Nanobody substitutions against a Streptomyces lonarensis restriction endonuclease

A valine on a helix rich in charged residues marked the nanobody's site on this target, a restriction endonuclease from Streptomyces lonarensis. The site continued from the helix through a loop and onto a strand.

Target sequence: MSPTAFEEACAELLVRDGFLDVRRVGGSGDLAADVLARDGEGRRVVVQCKRYLSPVGSGHLQRFNGTAVPEHGADLAVMVGLSGFTAPARAFAARHGIALVGDEELARWAVGTPLRAVLARPPDGGG

Starting nanobody: QVQLQESGGGLVQAGGSLRLSCAVSGSVSRIFLLGWYRQAPGKQREFVASIERDGSTNYRDSVKGRFTISRDNAKNTVYLQMNSLKPEDTAVYYCNAVLKDTSGGIVYTHYWGQGTQVTVSS

Structure prediction before any mutation:
Amino acid sequence: MSPTAFEEACAELLVRDGFLDVRRVGGSGDLAADVLARDGEGRRVVVQCKRYLSPVGSGHLQRFNGTAVPEHGADLAVMVGLSGFTAPARAFAARHGIALVGDEELARWAVGTPLRAVLARPPDGGG
Amino acid sequence: QVQLQESGGGLVQAGGSLRLSCAVSGSVSRIFLLGWYRQAPGKQREFVASIERDGSTNYRDSVKGRFTISRDNAKNTVYLQMNSLKPEDTAVYYCNAVLKDTSGGIVYTHYWGQGTQVTVSS
């Protein structure tokens, strides 16, 4: 699966989940955003997709943090990492409110669990 | 381009049922996803249900088990069967079609019907 195909798959999952105004912003100069959308509350969702064979490092999170709000107006910044994230990347994301979809989250998302549930603990599934 | 026309809305008592219909015309073979959204006064439009080309369905958690989306390809019609209705289901319900446009980047364009009012009284 190419990086472009990976971004398209993420966009299609957002459409499946009921997000609006979904678009893949391809090409050079996209300032660290691959997919844009709006959720059901009108919030801007900015997604960056990393199709790396190894876990995504904190440098990528730092760059994304610097562009998601000022360049794209993100209310929710999400990074998708096909092979997950390093511990420093996860720590950075937690400090700065970046939602992470690693390999385990992506597997659940792909088979039918909506993104909101993937990123949040269901009340009855609190264990 | 597609055109969408909803019908089947109305007033119903809590616990009752309604079946919404949406007639779809135009470039129907190009539809990526069909679905239903709803909007209550003073609230944002929210996703209710969708059905993919392969028949796979997706639901908002609050309606799962009570609402069923289906389609009839011969009639180009999508349905929403709403059972066990609650006052909080009161809203204008919108039929939605999503087409994938690849002429520049990739954009998922939503086409909307005019909406049909569903009112659930307690």
């Amino acid at each position: 699966m190419s990086p472009t195909a990976f971004e398209e798959a993420c966009a299609e999952l957002l459409v499946r989940d009921g997000f609006l105004d979904v678009r893949r912003v391809g090409g050079s100069g996209d300032l660290a955003a691959d997919v844009l959308a709006r959720d059901g509350e009108g919030r801007r969702v900015v997604v960056q997709c990393k199709r790396y064979l190894s876990p995504v490092g904190s440098g990528h999170l730092q760059r994304f943090n610097g562009t998601a709000v000022p360049e794209h107006g993100a209310d929710l910044a999400v990074m998708v990492g096909l092979s997950g994230f390093t511990a420093p990347a996860r720590a950075f994301a937690a400090r700065h409110g970046i939602a992470l979809v690693g390999d385990e989250e992506l597997a659940r998302w792909a088979v039918g669990t909506p993104l909101r549930a993937v990123l949040a603990r269901p009340p009855d599934g609190g264990g | 381009q597609v055109q969408l026309q909803e019908s089947g809305g109305g007033l119903v008592q809590a616990g009752g049922s309604l079946r919404l219909s949406c007639a779809v015309s135009g470039s129907v073979s190009r539809i990526f996803l069909l679905g239903w959204y709803r909007q209550a006064p003073g609230k944002q439009r929210e996703f209710v249900a969708s059905i993919e080309r392969d028949g796979s369905t997706n639901y908002r958690d609050s309606v799962k088990g009570r609402f069923t989306i289906s389609r009839d390809n011969a009639k180009n019609t999508v349905y929403l069967q709403m059972n066990s209705l609650k006052p909080e289901d009161t809203a204008v319900y919108y039929c939605n079609a999503v087409l994938k446009d690849t002429s520049g980047g990739i954009v998922y364009t939503h086409y909307w019907g005019q909406g049909t009012q569903v009112t659930v009284s307690s």

That valine, target V15, initially lay against binder F32, L33, V98 and Y108. Residues are numbered sequentially along each chain, without an antibody numbering scheme. All structures and binding changes were computed predictions, not measurements. In each round a script made substitutions in the template, meaning the best design up to that point.

1. L33Y, in CDR1, was predicted to weaken binding greatly. The leucine had rested on target V15, and with tyrosine the nanobody could not be placed reliably. The larger ring may have been hard to accommodate beside the helix. The starting design remained the template.

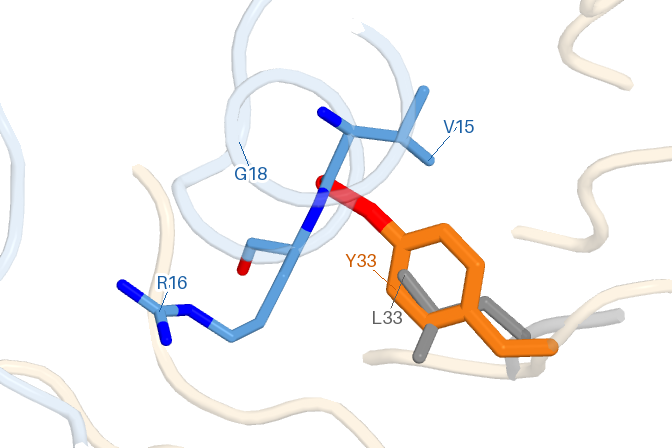
L33Y near target V15, R16 and G18, with the old side chain in gray, the new one in orange and target residues in blue. The close-ups each come from a single predicted structure, whose polar contacts are dashed; the text goes by what most predictions agree on, which may be fewer bonds.

2. L33A also underperformed badly in silico and was dropped. Alanine offered less nonpolar surface to cover target V15, which may have mattered in this sequence background, but no dependable complex emerged to confirm that.

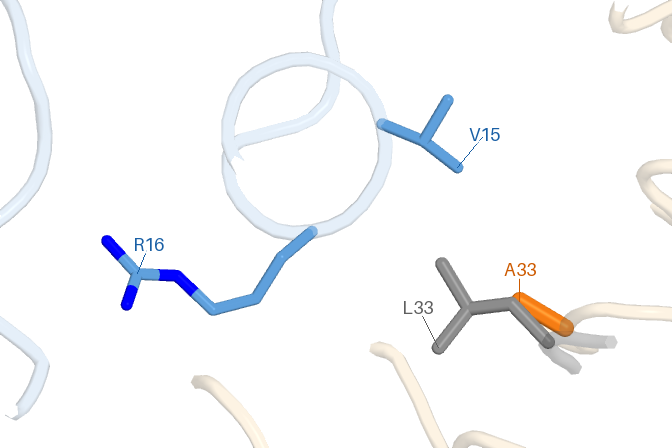
L33A beside target V15 and R16.

3. Y108R, in CDR3, was computed to be highly unfavorable. The tyrosine had lain across target A11, E12, V15 and V22 and formed a backbone hydrogen bond with V22. The arginine variant had no clear binding mode and was discarded. Despite the nearby glutamate, a flexible charged chain probably suited this largely nonpolar patch poorly.

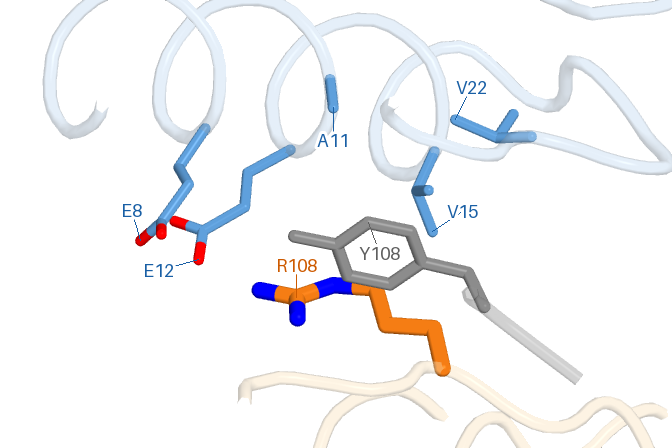
Y108R laid onto the template's pose, with target A11, E12, V15 and V22.

4. With F32Y in CDR1, the nanobody was predicted to bind worse, and the template stood. Phenylalanine had touched target E12 and V15, whereas tyrosine kept only E12. Binder Y108 also lost its contact with target E12, suggesting that the added hydroxyl disturbed packing along the helix in this design.

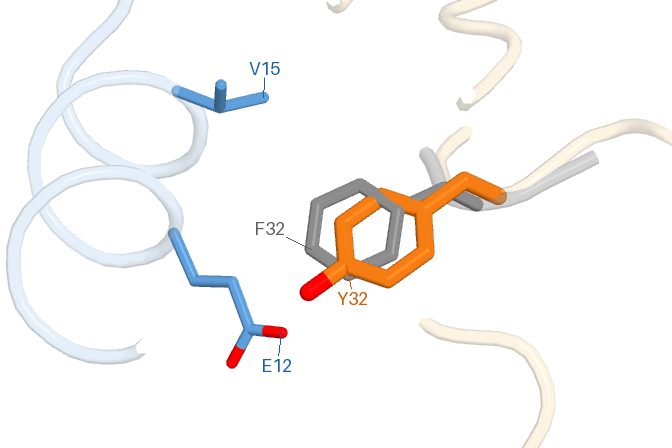
F32Y next to target E12 and V15.

5. Y108F left predicted binding about the same and was not adopted. The ring still covered target A11, E12, V15 and V22, although the backbone hydrogen bond to V22 disappeared, as did the salt bridge from binder K100 to target E8. Binder F47 and E52 gained contacts with target D17 and R16, respectively. Set beside round 3, this suggested that the ring mattered more than its hydroxyl.

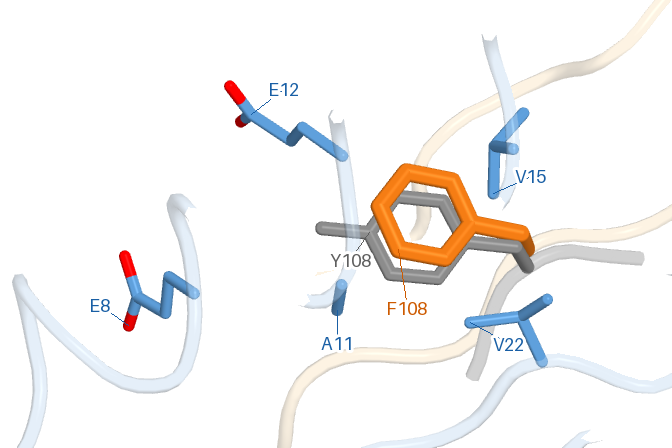
Y108F among target A11, E12, V15 and V22.

6. L33A, E52R in CDR2 and H110N in CDR3 were together predicted to improve binding, and all three entered the template. A33 had no stable target contact, R52 only grazed target R16 as the glutamate had, and N110 took the histidine's place against target L20. Binder N58 gained a hydrogen bond to the backbone of target R16, while binder K100, I106 and Y108 lost interactions with target E8, R24 and A11, respectively. These contacts explained neither the gain nor why L33A, so damaging alone, was tolerated here.

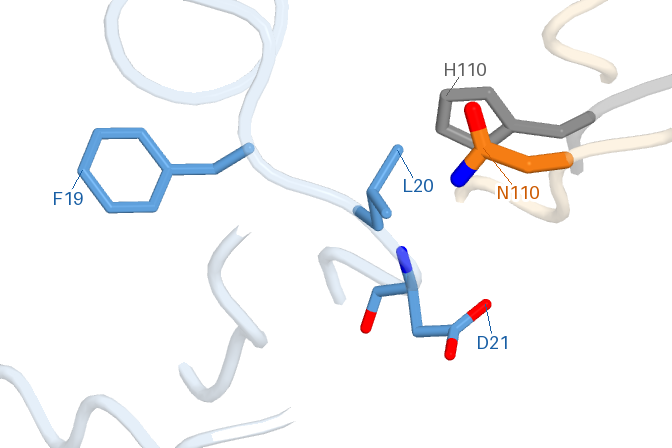
H110N beside target F19, L20 and D21.

7. I106W and N110R, both in CDR3, were predicted to impair binding severely and were rejected. I106 had touched target E8 and paired its backbone with target R24, while N110 had leaned on target L20. The variant's placement was uncertain. Tryptophan's bulk or arginine's charge beside a leucine could have been responsible, but the two effects could not be separated.

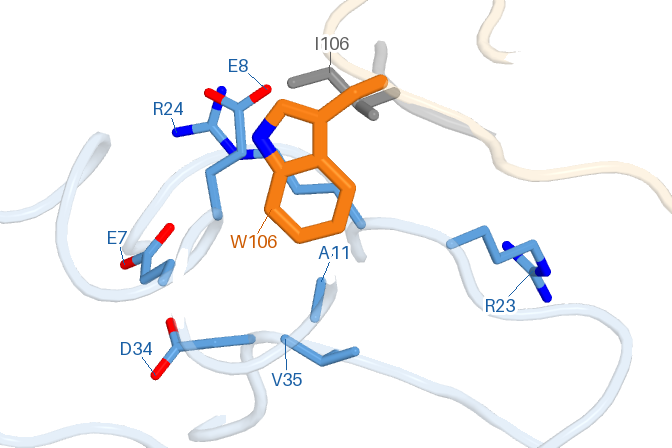
I106W with target E7, E8, A11, R23, R24 and V35.

8. F32Y with I106F outperformed the template in silico, and both were carried forward. F106 kept the backbone bond to target R24 and spread its contacts from E8 alone to target E7, E8, A11, R23, R24 and V35. Y32 touched target V15 but not E12. Binder K100 regained its salt bridge to target E8, and binder Y108 formed a hydrogen bond to target E12. Since F32Y alone had been unfavorable in an earlier template, the phenyl ring lodged between helix and strand was a plausible source of the gain, though it was never tested alone.

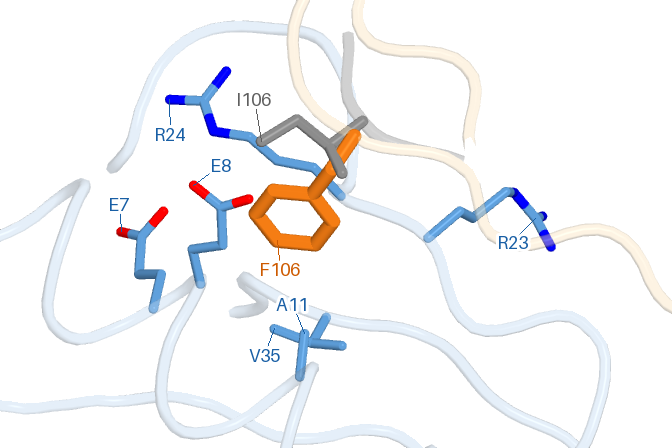
I106F with target E7, E8, A11, R23, R24 and V35.

9. Combining N58D in CDR2 with F106G and N110L was computed to be strongly unfavorable, so the template was unchanged. No trustworthy arrangement of the two proteins was found. Glycine removed the ring between helix and strand and may have loosened CDR3. The other substitutions altered residues that had touched target R16 and L20, so they could have contributed too.

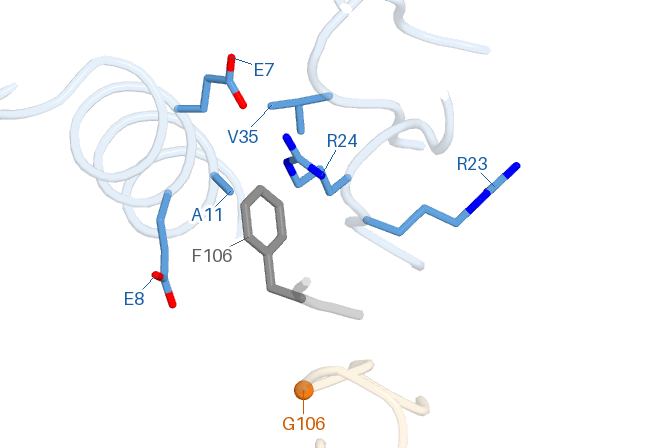
F106G superimposed on the template's pose, with target E7, E8, A11, R23, R24 and V35.

10. A variant carrying Y32F and the CDR3 substitutions V98A and G105F was predicted to bind far worse and was set aside. Y32 had contacted target V15, V98 had just brushed it, and G105 had lightly touched target R24. Thinner cover over the valine or the loss of a flexible glycine might have been the cause, but the modelled complex was too uncertain to tell.

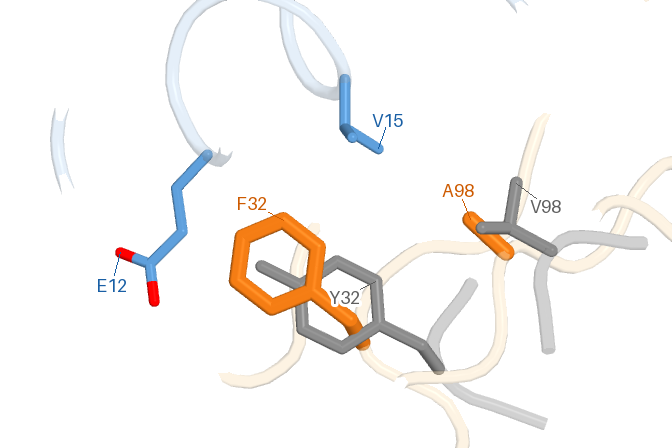
Y32F and V98A near target E12 and V15.

11. F106Y, Y108V and N110Y together fell well short, underperforming the template in silico, and none was kept. The replaced residues had spanned the target's helix, its strand and L20, and the variant found no settled position. Valine probably could not reach across target V15 and V22 as a ring had, although either new tyrosine might also have crowded the interface.

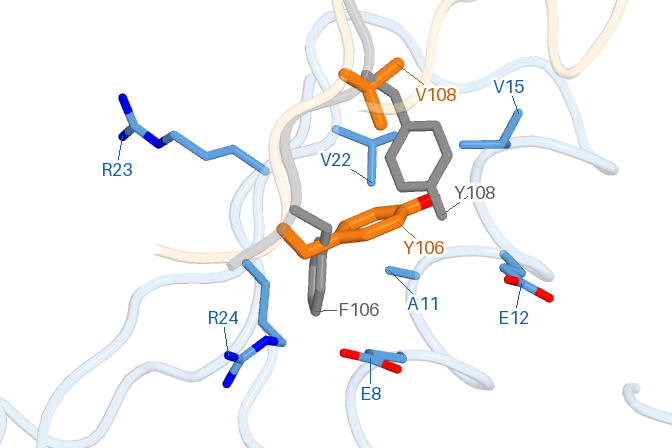
F106Y and Y108V with target E8, A11, E12, V15, V22, R23 and R24.

12. N58Y was predicted to strengthen binding and joined the template. The asparagine had touched target R16 and hydrogen-bonded to its backbone. Tyrosine stayed against R16 but reached target G112 in a separate loop, contacting it and bonding to its backbone instead. As the only substitution it earned the credit, probably because its long, flat side chain extended the interface.

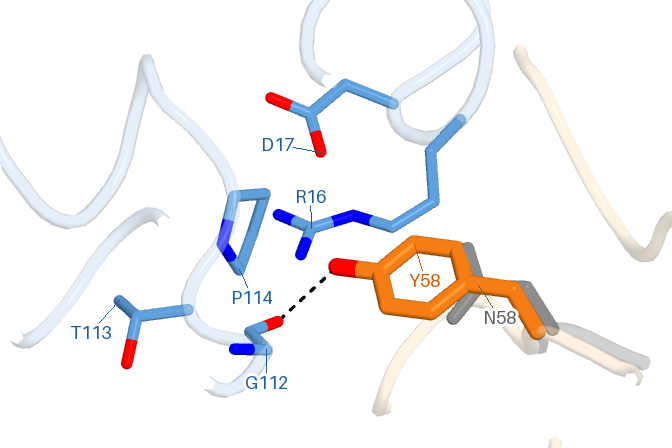
N58Y near target R16, G112 and P114.

13. Y58F paired with K100N in CDR3 was predicted to weaken binding, and the template was retained. F58 touched target R16, G112 and P114 but lacked the hydroxyl for the G112 hydrogen bond. N100 gave up the salt bridges to target E8 and E12 and made no lasting contact. Binder F106 also lost target V35, and binder Y108 and N110 lost hydrogen bonds to target E12 and the D21 backbone, respectively. The missing polar interactions likely mattered, though each substitution's share was unknown.

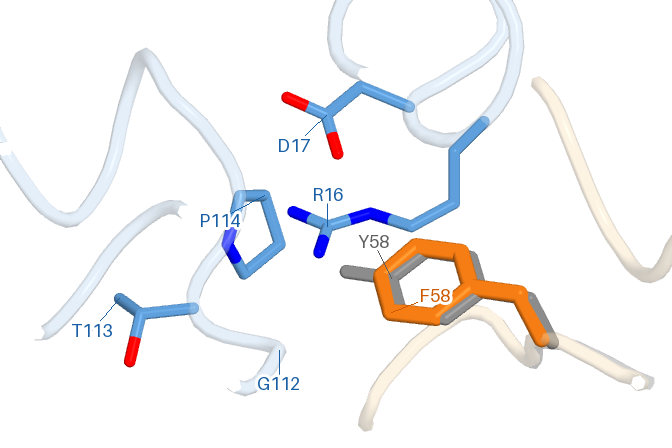
Y58F near target R16, G112 and P114.

14. Y58Q with F106A was computed to be very unfavorable and was not carried forward. Q58 still touched target R16 and bonded to the backbone of target G112, but no longer packed against G112. A106 kept only its backbone bond to target R24. Binder Y108 gained a contact with target E8, while the hydrogen bonds to target E12 and D21 were again lost. The vacated space between helix and strand seemed the likelier cause, although glutamine could not be cleared.

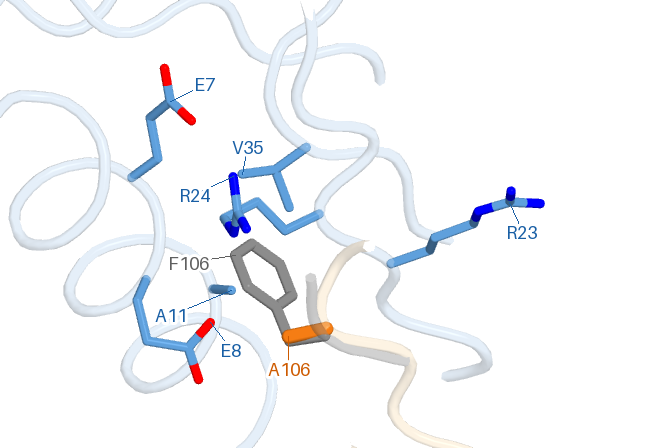
F106A with target E7, E8, A11, R23, R24 and V35.

15. Y32F and Y108D were predicted to impair binding sharply, leaving the template as it was. Y32 had lain against target E12 and V15, while Y108 had covered target V15 and V22 and hydrogen-bonded to E12. The variant could not be positioned with confidence. Aspartate removed a ring and put a negative charge near the target's glutamates, a probable liability, though it was not tested apart from Y32F.

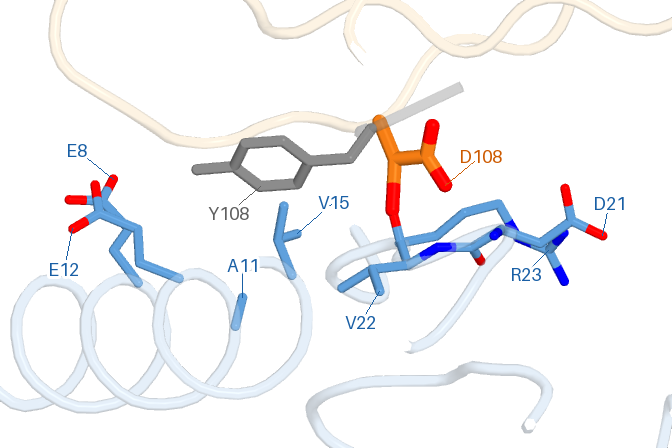
Y108D among target E8, E12, V15 and V22.

The best design was the template from round 12, which carried F32Y, L33A, E52R, N58Y, I106F and H110N. It was predicted to bind far better than the starting nanobody, with a confidently modelled interface.

Final nanobody: QVQLQESGGGLVQAGGSLRLSCAVSGSVSRIYALGWYRQAPGKQREFVASIRRDGSTYYRDSVKGRFTISRDNAKNTVYLQMNSLKPEDTAVYYCNAVLKDTSGGFVYTNYWGQGTQVTVSS

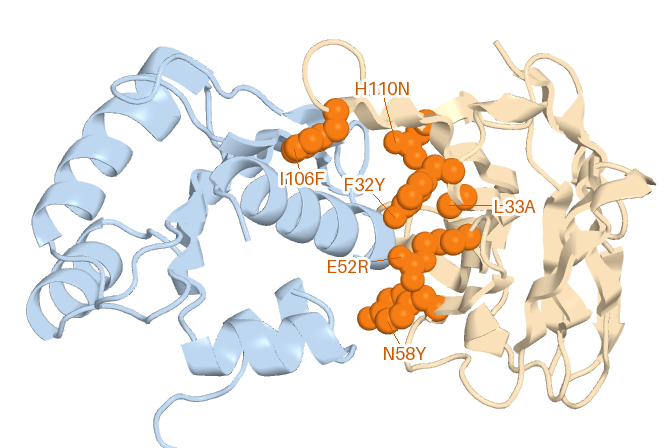
The whole final complex, with the target in pale blue, the binder in pale orange and side chains that differ from the start as orange spheres.

The predictions favored a binder whose CDR3 paired its backbone with target V22 and R24 and presented two rings: phenylalanine at 106, between helix and strand, and tyrosine at 108 over target V15 and V22, where phenylalanine did about as well in the starting design. They also favored tyrosine at binder 58, linking target R16 and G112, and were consistent with keeping lysine at 100 opposite target E8 and E12. Binder Y32 and V98 completed the cover over target V15, while framework Y37, F47 and W112 met the target loop at G18 and L20.

Small or charged residues at binder 108, and glycine, alanine or tryptophan at 106, appeared only in designs predicted to bind far worse, mostly alongside other substitutions, so the predictions favored avoiding them, along with tyrosine at 33. Binder positions 32 and 33 called for judging substitutions in context, since F32Y and L33A were each computed to be unfavorable alone yet belonged to favorable combinations.